# Designing a minibinder for a DUF3303 domain-containing protein

The target, a DUF3303 domain-containing protein from Chloroflexota: MLFHVTTQHSWETCRGRMREGLDPHSQPPSEMYRWVEGNNDVKVLCAWEHPSAQRYYAIVEADEYESVVELFNPRMRLMWVGDIDILPVDDIVSRRKDSGDWGQ

The starting binder, 77 residues long: GEEAFTEEEREELRELLEELKKRGDVEKAELRFDGDRVRIFVDYEDGSRMIVRASAASLSVDSVKRIIRALFRRRRR

Predicted starting complex, target first:
């Protein structure tokens, strides 16, 4: 299954700002973006960052929805983000190609 | 099809969510049912939020229970 994951930082939840002297529990810089490596259960196919808007976007692949939740769960300290929105998606490019309608 | 889950199934999911909330590890958690859609919101102590969107047409009650448990899972390392 494919999932679209969107993250949105806010001033209240930005761990990067907190790490710059405001929160002694913040993660070290070497942990930034570690989530893009995925794990044994979740393959991160692609990921993008918009630093000015403090947004991240990813397409991930996993057999189980809960595996994606675990990768992005703030309590696992795998991501430094405020709001995480996970949505199952279909690959409509592949659907268009598989139907034989591509380029018609 | 048309409805997410039966009323009995919805109650099972609500009871699981309330049980996990008692463990005191999140600030807020909520389930919302809207037709065949289920949305799960969890607000964590660090101000982070998870929003999980699912459809009963594609997921079983047991699958949603696993998602709910994953939302409350704690790091052990």
């Amino acid at each position: 299954m494919l999932f679209h994951v969107t993250t949105q930082h806010s001033w209240e939840t930005c761990r990067g700002r907190m790490r710059e002297g405001l929160d002694p529990h913040s993660q070290p810089p070497s942990e930034m973006y570690r989530w893009v490596e995925g794990n044994n259960d979740v393959k991160v196919l692609c990921a993008w960052e918009h630093p000015s808007a403090q947004r991240y976007y990813a397409i991930v692949e996993a057999d189980e929805y809960e595996s994606v939740v675990e990768l992005f769960n703030p309590r696992m300290r795998l991501m430094w983000v405020g709001d995480i929105d996970i949505l199952p998606v279909d690959d409509i490019v592949s659907r268009r190609k598989d139907s034989g309608d591509w380029g018609q | 099809g048309e409805e997410a889950f039966t009323e009995e199934e919805r109650e099972e999911l609500r009871e699981l969510l309330e049980e996990l909330k008692k463990r005191g590890d999140v600030e807020k958690a909520e389930l919302r049912f809207d037709g065949d859609r289920v949305r799960i919101f969890v607000d964590y102590e660090d101000g982070s939020r998870m929003i999980v969107r699912a459809s009963a047409a594609s997921l079983s009650v047991d699958s949603v229970k696993r998602i709910i448990r994953a939302l409350f899972r704690r790091r052990r390392r």

The site combines a target strand (G82 to P88), a helix bearing Y65, E66, V69 and E70, and a loop bearing N73 to M76. The binder's third strand pairs with the target strand, while its second helix and tail lie against the helix and loop. All structures here come from modelling, and all binding effects are predicted from them rather than measured.

Substitutions are always in the binder. Each variant is built from and compared with the running best, initially the starting design.

## 1. What does S48M/F72M do?

It is predicted to weaken binding. On the binder's third strand, M48 touches target P74 as serine did, but in the second helix M72 loses the backbone hydrogen bond to target R75. The binder shifts and sheds part of its strand pairing, which may explain the decline.

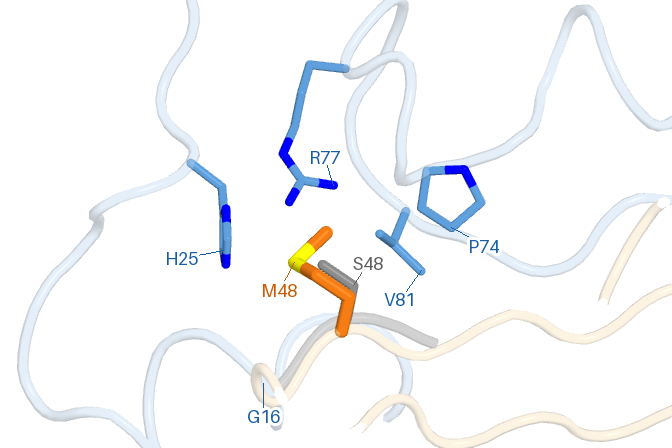
S48M near target P74, R77 and V81, with the old side chain gray, the new one orange and target residues blue. Here and below, any dashes link polar atoms that lie close in one sampled model; a bond that most other predictions lack is treated as absent in the text.

## 2. How does R49Q/R53E/R73F fare?

It is expected to be a much weaker binder, and no reliable bound arrangement emerges. Previously, binder R49 lay against target D83, while binder R53 and R73 formed salt bridges with target D85 and E70. Removing positive charge from this acidic surface is a plausible cause.

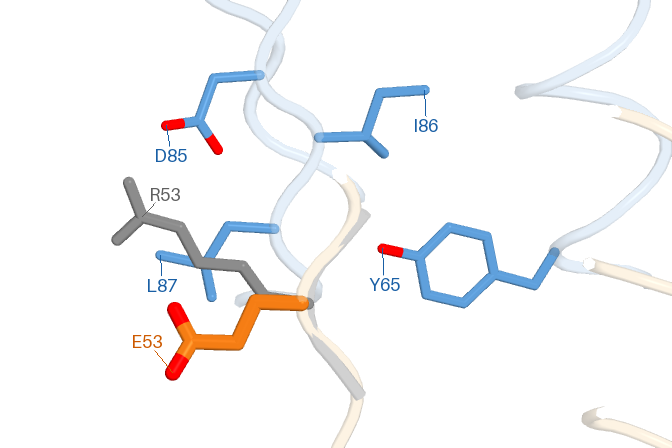
R53E overlaid on the earlier pose, near target Y65, D85 and L87.

## 3. What follows from R49K/F72D?

The modelled interaction gets far weaker, and the binder's placement becomes uncertain. Lysine preserves the charge beside target D83, whereas aspartate replaces an aromatic helix residue whose backbone bonded to target R75. Either could be responsible.

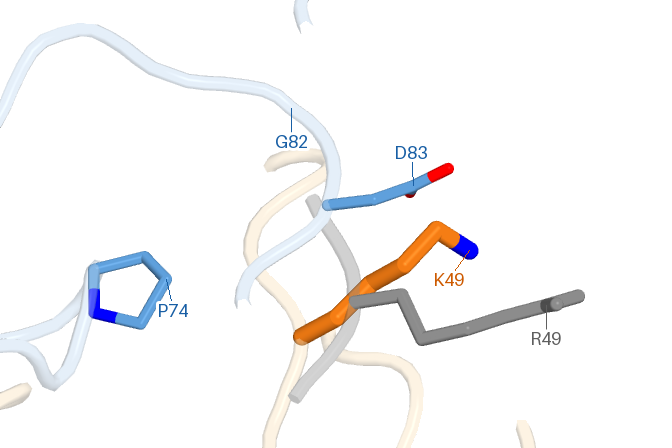
R49K overlaid on the earlier pose, near target G82 and D83.

## 4. What is the effect of S48T/R53Q/L71V?

It is predicted to be damaging. Binder T48 leaves target P74, neutral Q53 gives up the salt bridge to target D85, and the shorter V71 only grazes target V69. The binder shifts, and a new bridge from its R37 to target D85 apparently cannot compensate.

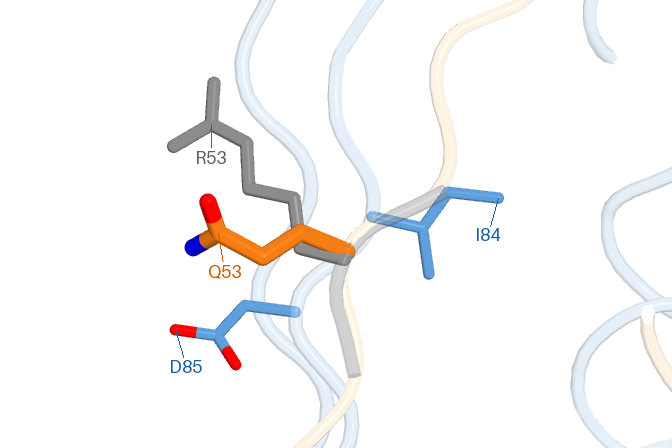
R53Q near target I84 and D85, with the old binder overlaid on the new pose.

## 5. How does S48N/S55R/R73K compare?

It is predicted to strengthen binding and becomes the running best. Binder N48 keeps target P74, adds V81 and hydrogen-bonds to the backbone of G82. At the strand's other end, where serine made no steady contact, binder R55 forms a backbone hydrogen bond to target Y65 and rests against P88. Binder K73 retains the salt bridge to target E70 and reaches M76.

Longer side chains at both ends of the strand may anchor it better, though no substitution can be credited alone.

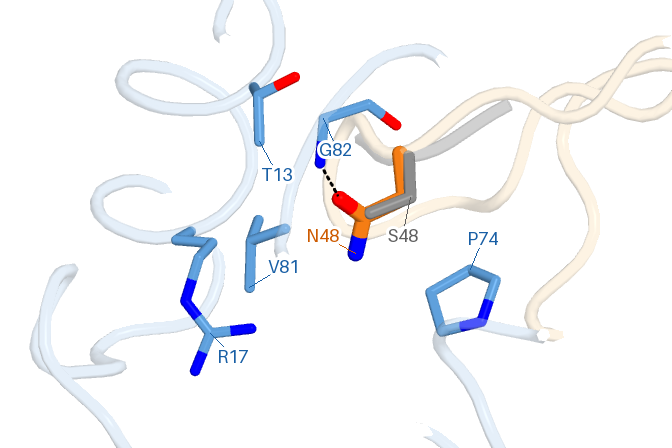
S48N near target P74, V81 and G82.

## 6. What happens with Y44F/E45D?

This variant is predicted to bind much more weakly. On the binder's second strand, F44 lacks tyrosine's hydroxyl but still touches target P74 and R75. Loop position 45 makes no steady contact before or after. The contacts leave this result unexplained.

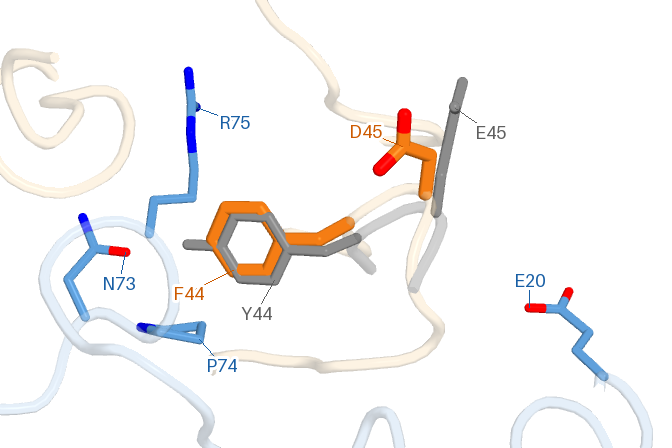
Y44F/E45D near target E20, P74 and R75.

## 7. What does E45Q/D46L do?

It is predicted to be severely damaging. Binder loop residue D46 had a salt bridge and a backbone hydrogen bond with target R17; leucine merely rests against it. Position 45 remains out of steady contact. Binder R49 also loses a salt bridge to target D83, so lost charge pairing may contribute.

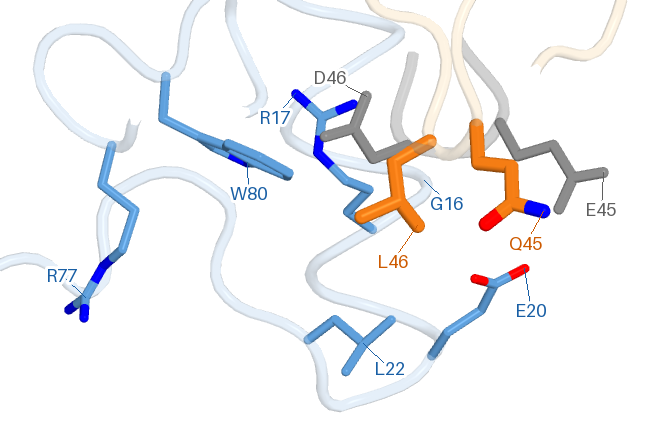
E45Q/D46L near target G16, R17 and E20.

## 8. How does D46E/G47P/R75N fare?

The modelled interaction gets much weaker, with no dependable docking. Binder D46 had paired with target R17, G47 had hydrogen-bonded through its backbone to target T13, and the tail's R75 had lain against target R75 and M76. Proline restricts the backbone and lacks an amide hydrogen, so it may distort the start of the strand.

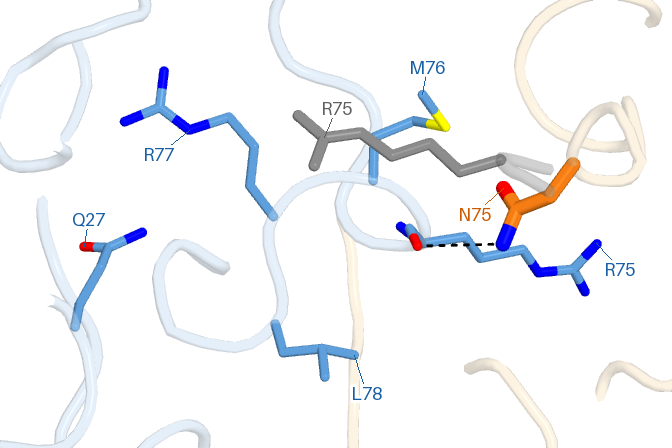
R75N near target R75, M76 and R77.

## 9. What follows from E45K/N48S/R75F?

Binding is predicted to weaken greatly. Returning binder position 48 to serine removes the hydrogen bond to target G82 and leaves only glancing contacts. Binder F75 meets target P74 and R77 but loses the backbone bond to target R75, while K45 makes no steady contact. Both strand and tail seem less well anchored.

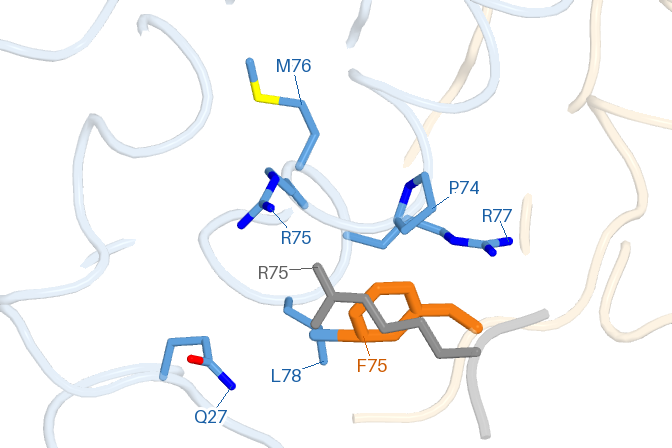
R75F near target P74, R75, M76 and R77.

## 10. What is the effect of Y44Q/D46R/R66Y?

A far weaker binder is expected, and its position cannot be modelled with confidence. The binder loses the ring that lay against target P74 and R75, and turns the acidic partner of target R17 positive. Its helix residue 66 can no longer form salt bridges with target E64 and E66. Any of these could matter.

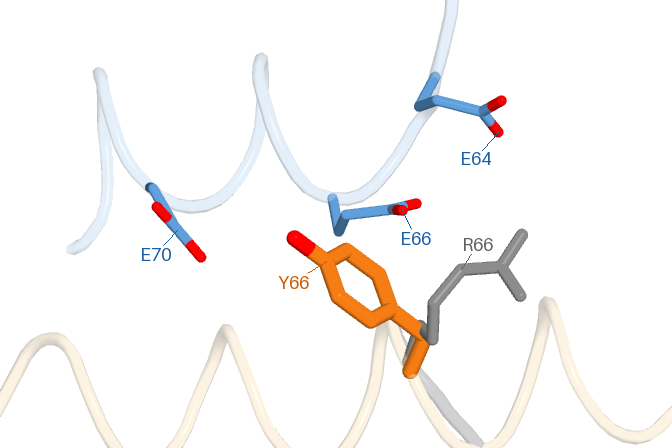
R66Y overlaid on the earlier pose, near target E64, E66 and E70.

## 11. How does R66K/L71R/F72Q compare?

It is predicted to be very damaging, and no convincing complex forms in the model. All three substitutions are in the binder's second helix. K66 keeps the charge that paired with target E64 and E66, but R71 replaces the leucine touching target V69, and Q72 replaces the phenylalanine whose backbone bonded to target R75. Losing these hydrophobic side chains may unsettle the helix.

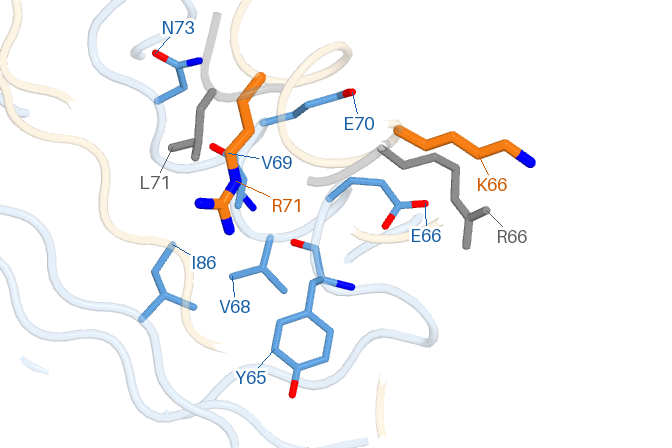
R66K/L71R overlaid on the earlier pose, near target E66, V69 and E70.

## 12. What happens with D25Y/R49S?

Much weaker binding is predicted. Binder loop position 25 loses its salt bridge to target R75 and makes no steady contact as tyrosine. Binder S49 hydrogen-bonds to target D83, but arginine's salt bridge and the backbone pairing with target G82 and I84 disappear. Binder I51 also loses its bond to target I86, suggesting a loosened strand.

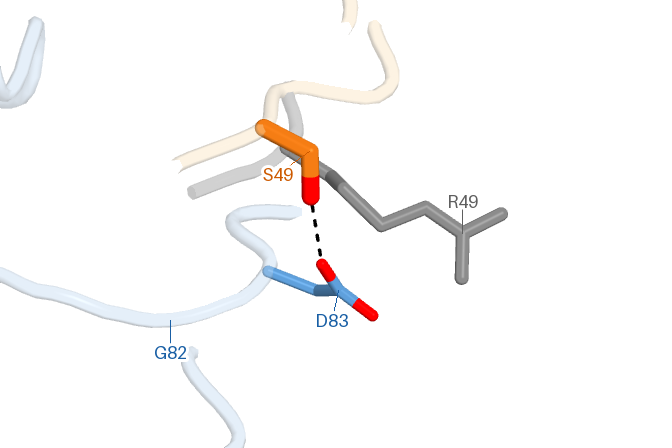
R49S near target G82 and D83.

## 13. What does D46E/R53E/R75F do?

The modelled interaction gets far weaker, leaving the binding mode unresolved. Glutamate lengthens the binder's partner for target R17, and phenylalanine replaces the tail arginine beside target R75 and M76. Binder E53 puts a negative charge where arginine paired with target D85, so repulsion may contribute.

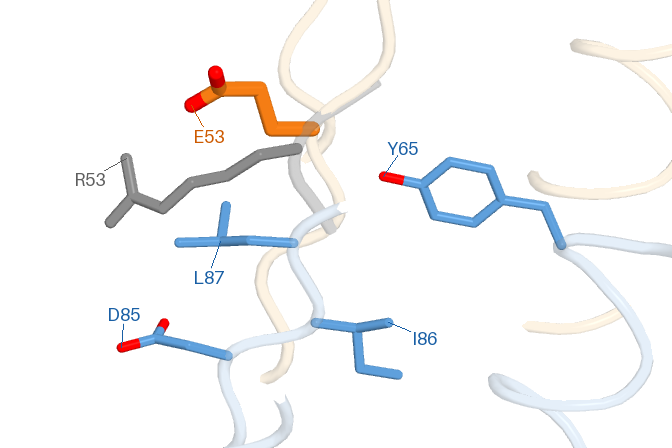
R53E near target D85, I86 and L87.

## 14. How does Y44F/E45A/R49F fare?

It is expected to be a much weaker binder. Binder F44 keeps target R75 but loses P74, and A45 makes no steady contact. Binder F49 touches target T13 and G82, giving up its backbone pairing and the salt bridge to D83. The binder shifts and its I51 now bonds to target G82 rather than I86, which suggests that the strand has slipped out of register.

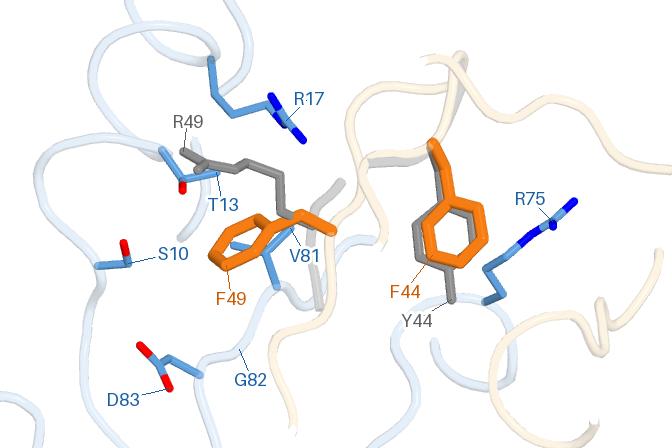
Y44F/R49F near target T13, R75, G82 and D83, with the old binder overlaid on the new pose.

## 15. What follows from M50A/R74K?

It is predicted to bind far more weakly, without a trustworthy docked structure. Binder M50 reached from the strand into a largely hydrophobic patch of target V69, F72, N73, P74 and I84, which alanine is probably too small to fill. In the tail, K74 preserves the positive charge that sat near target R75. That change looks milder, but the two are not tested separately.

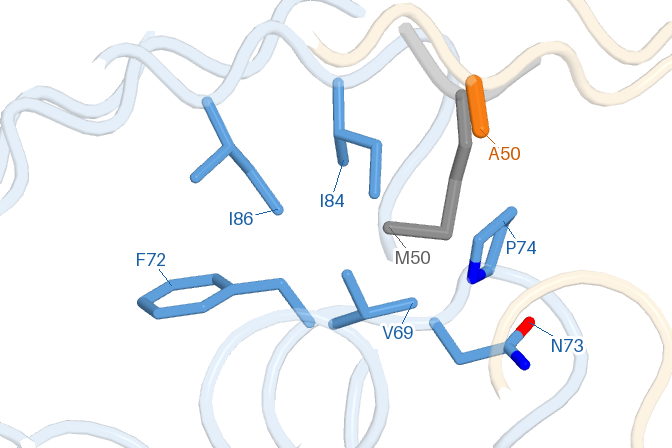
M50A near target V69, F72, P74 and I84.

## 16. What is the effect of A54M/S58D?

It is predicted to be advantageous and becomes the running best. On the binder strand, M54 keeps alanine's contact with target Y65 using a larger nonpolar side chain. In the following loop, where serine made no steady contact, D58 touches and hydrogen-bonds to the same tyrosine.

Binder V52 and I67 also gain contacts with target V69 and E66 respectively, while N48 loses target V81. Engaging both the nonpolar and polar character of the tyrosine may explain the gain.

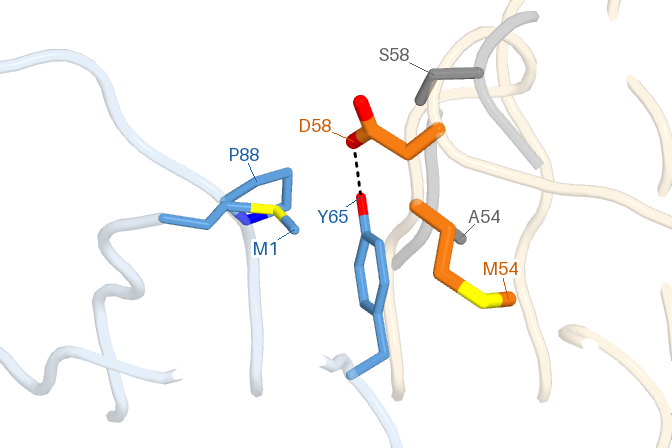
A54M/S58D near target M1, Y65 and P88.

## 17. How does I51D/L59V/R75A compare?

It is predicted to weaken binding. Binder D51 preserves the strand's backbone bonds to target I84 and I86 but brings a negative charge close to target D85. Binder V59 still touches target Y65, and A75 keeps its contacts with target R75 and M76. Repulsion between the aspartates is a plausible explanation.

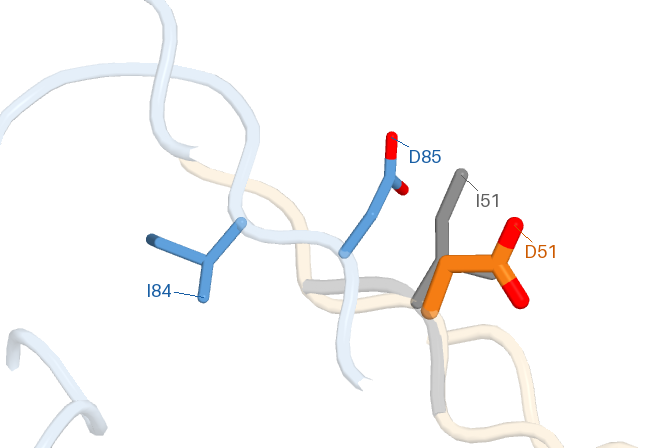
I51D near target I84 and D85.

## 18. What happens with G47S/K73Q?

The modelled interaction gets much weaker. Binder S47 trades glycine's backbone bond to target T13 for a hydrogen bond to target E20. Neutral binder Q73 loses the salt bridge to target E70 and only brushes N73 and M76. The strand pairing also rearranges, and binder R49 loses its bridge to target D83, so the damage seems to spread.

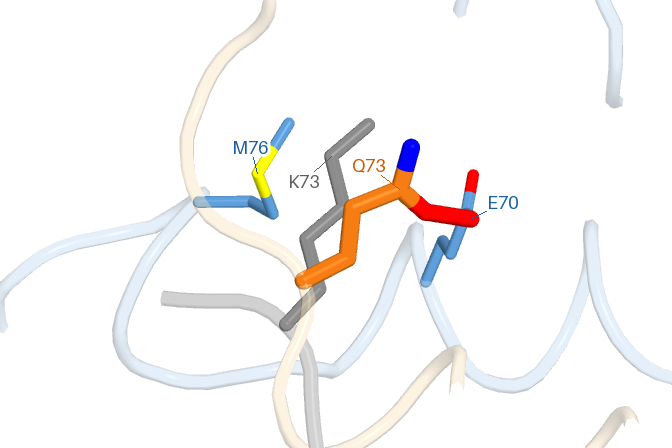
K73Q near target E70 and M76.

## The final design

The best design overall is variant 16, which carries S48N/A54M/S55R/S58D/R73K. Its interface is modelled with confidence, and it is predicted to bind far more tightly than the starting design.

Its sequence: GEEAFTEEEREELRELLEELKKRGDVEKAELRFDGDRVRIFVDYEDGNRMIVRMRAADLSVDSVKRIIRALFKRRRR

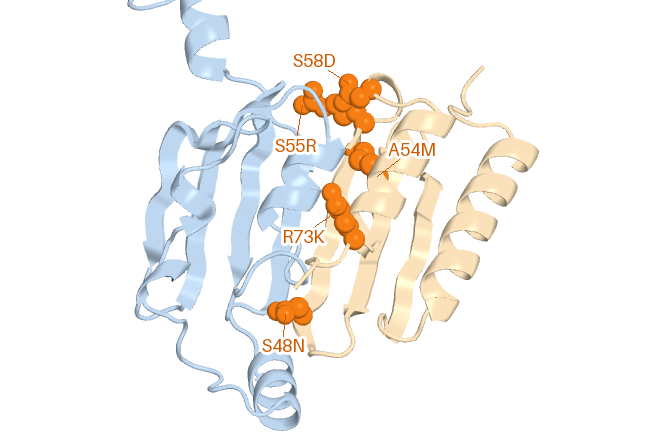
The final complex, with the target pale blue, the binder pale orange and the side chains that differ from the start as orange spheres.

## What this target wants

Because substitutions came in groups, preferences at single positions are inferences. The predictions favor a binder strand whose positions 49, 51 and 53 pair in register with target G82, I84 and I86. Glycine at 47 and asparagine at 48 suit the start of that strand.

They also favor positive binder side chains facing the target's acids: R49 at D83, R53 at D85, R55 at D90, R66 at E64 and E66, and K73 at E70. Acidic binder residues D25 and D46 suit target R75 and R17 respectively.

Nonpolar contact comes from binder M50 in the patch around target F72 and I84, V52 and L71 at target V69, and Y44 at target P74. Target Y65 is best served in these models by binder M54, L59 and I67, together with a hydrogen-bonding D58.

The predictions argue against acids at binder positions 51 and 53, a small side chain at 50, lost positive charge at 49, 66 or 73, and polar replacements at 71 and 72. Even conservative changes around 44 to 47 call for caution, since every variant altering that stretch is predicted to bind much more weakly.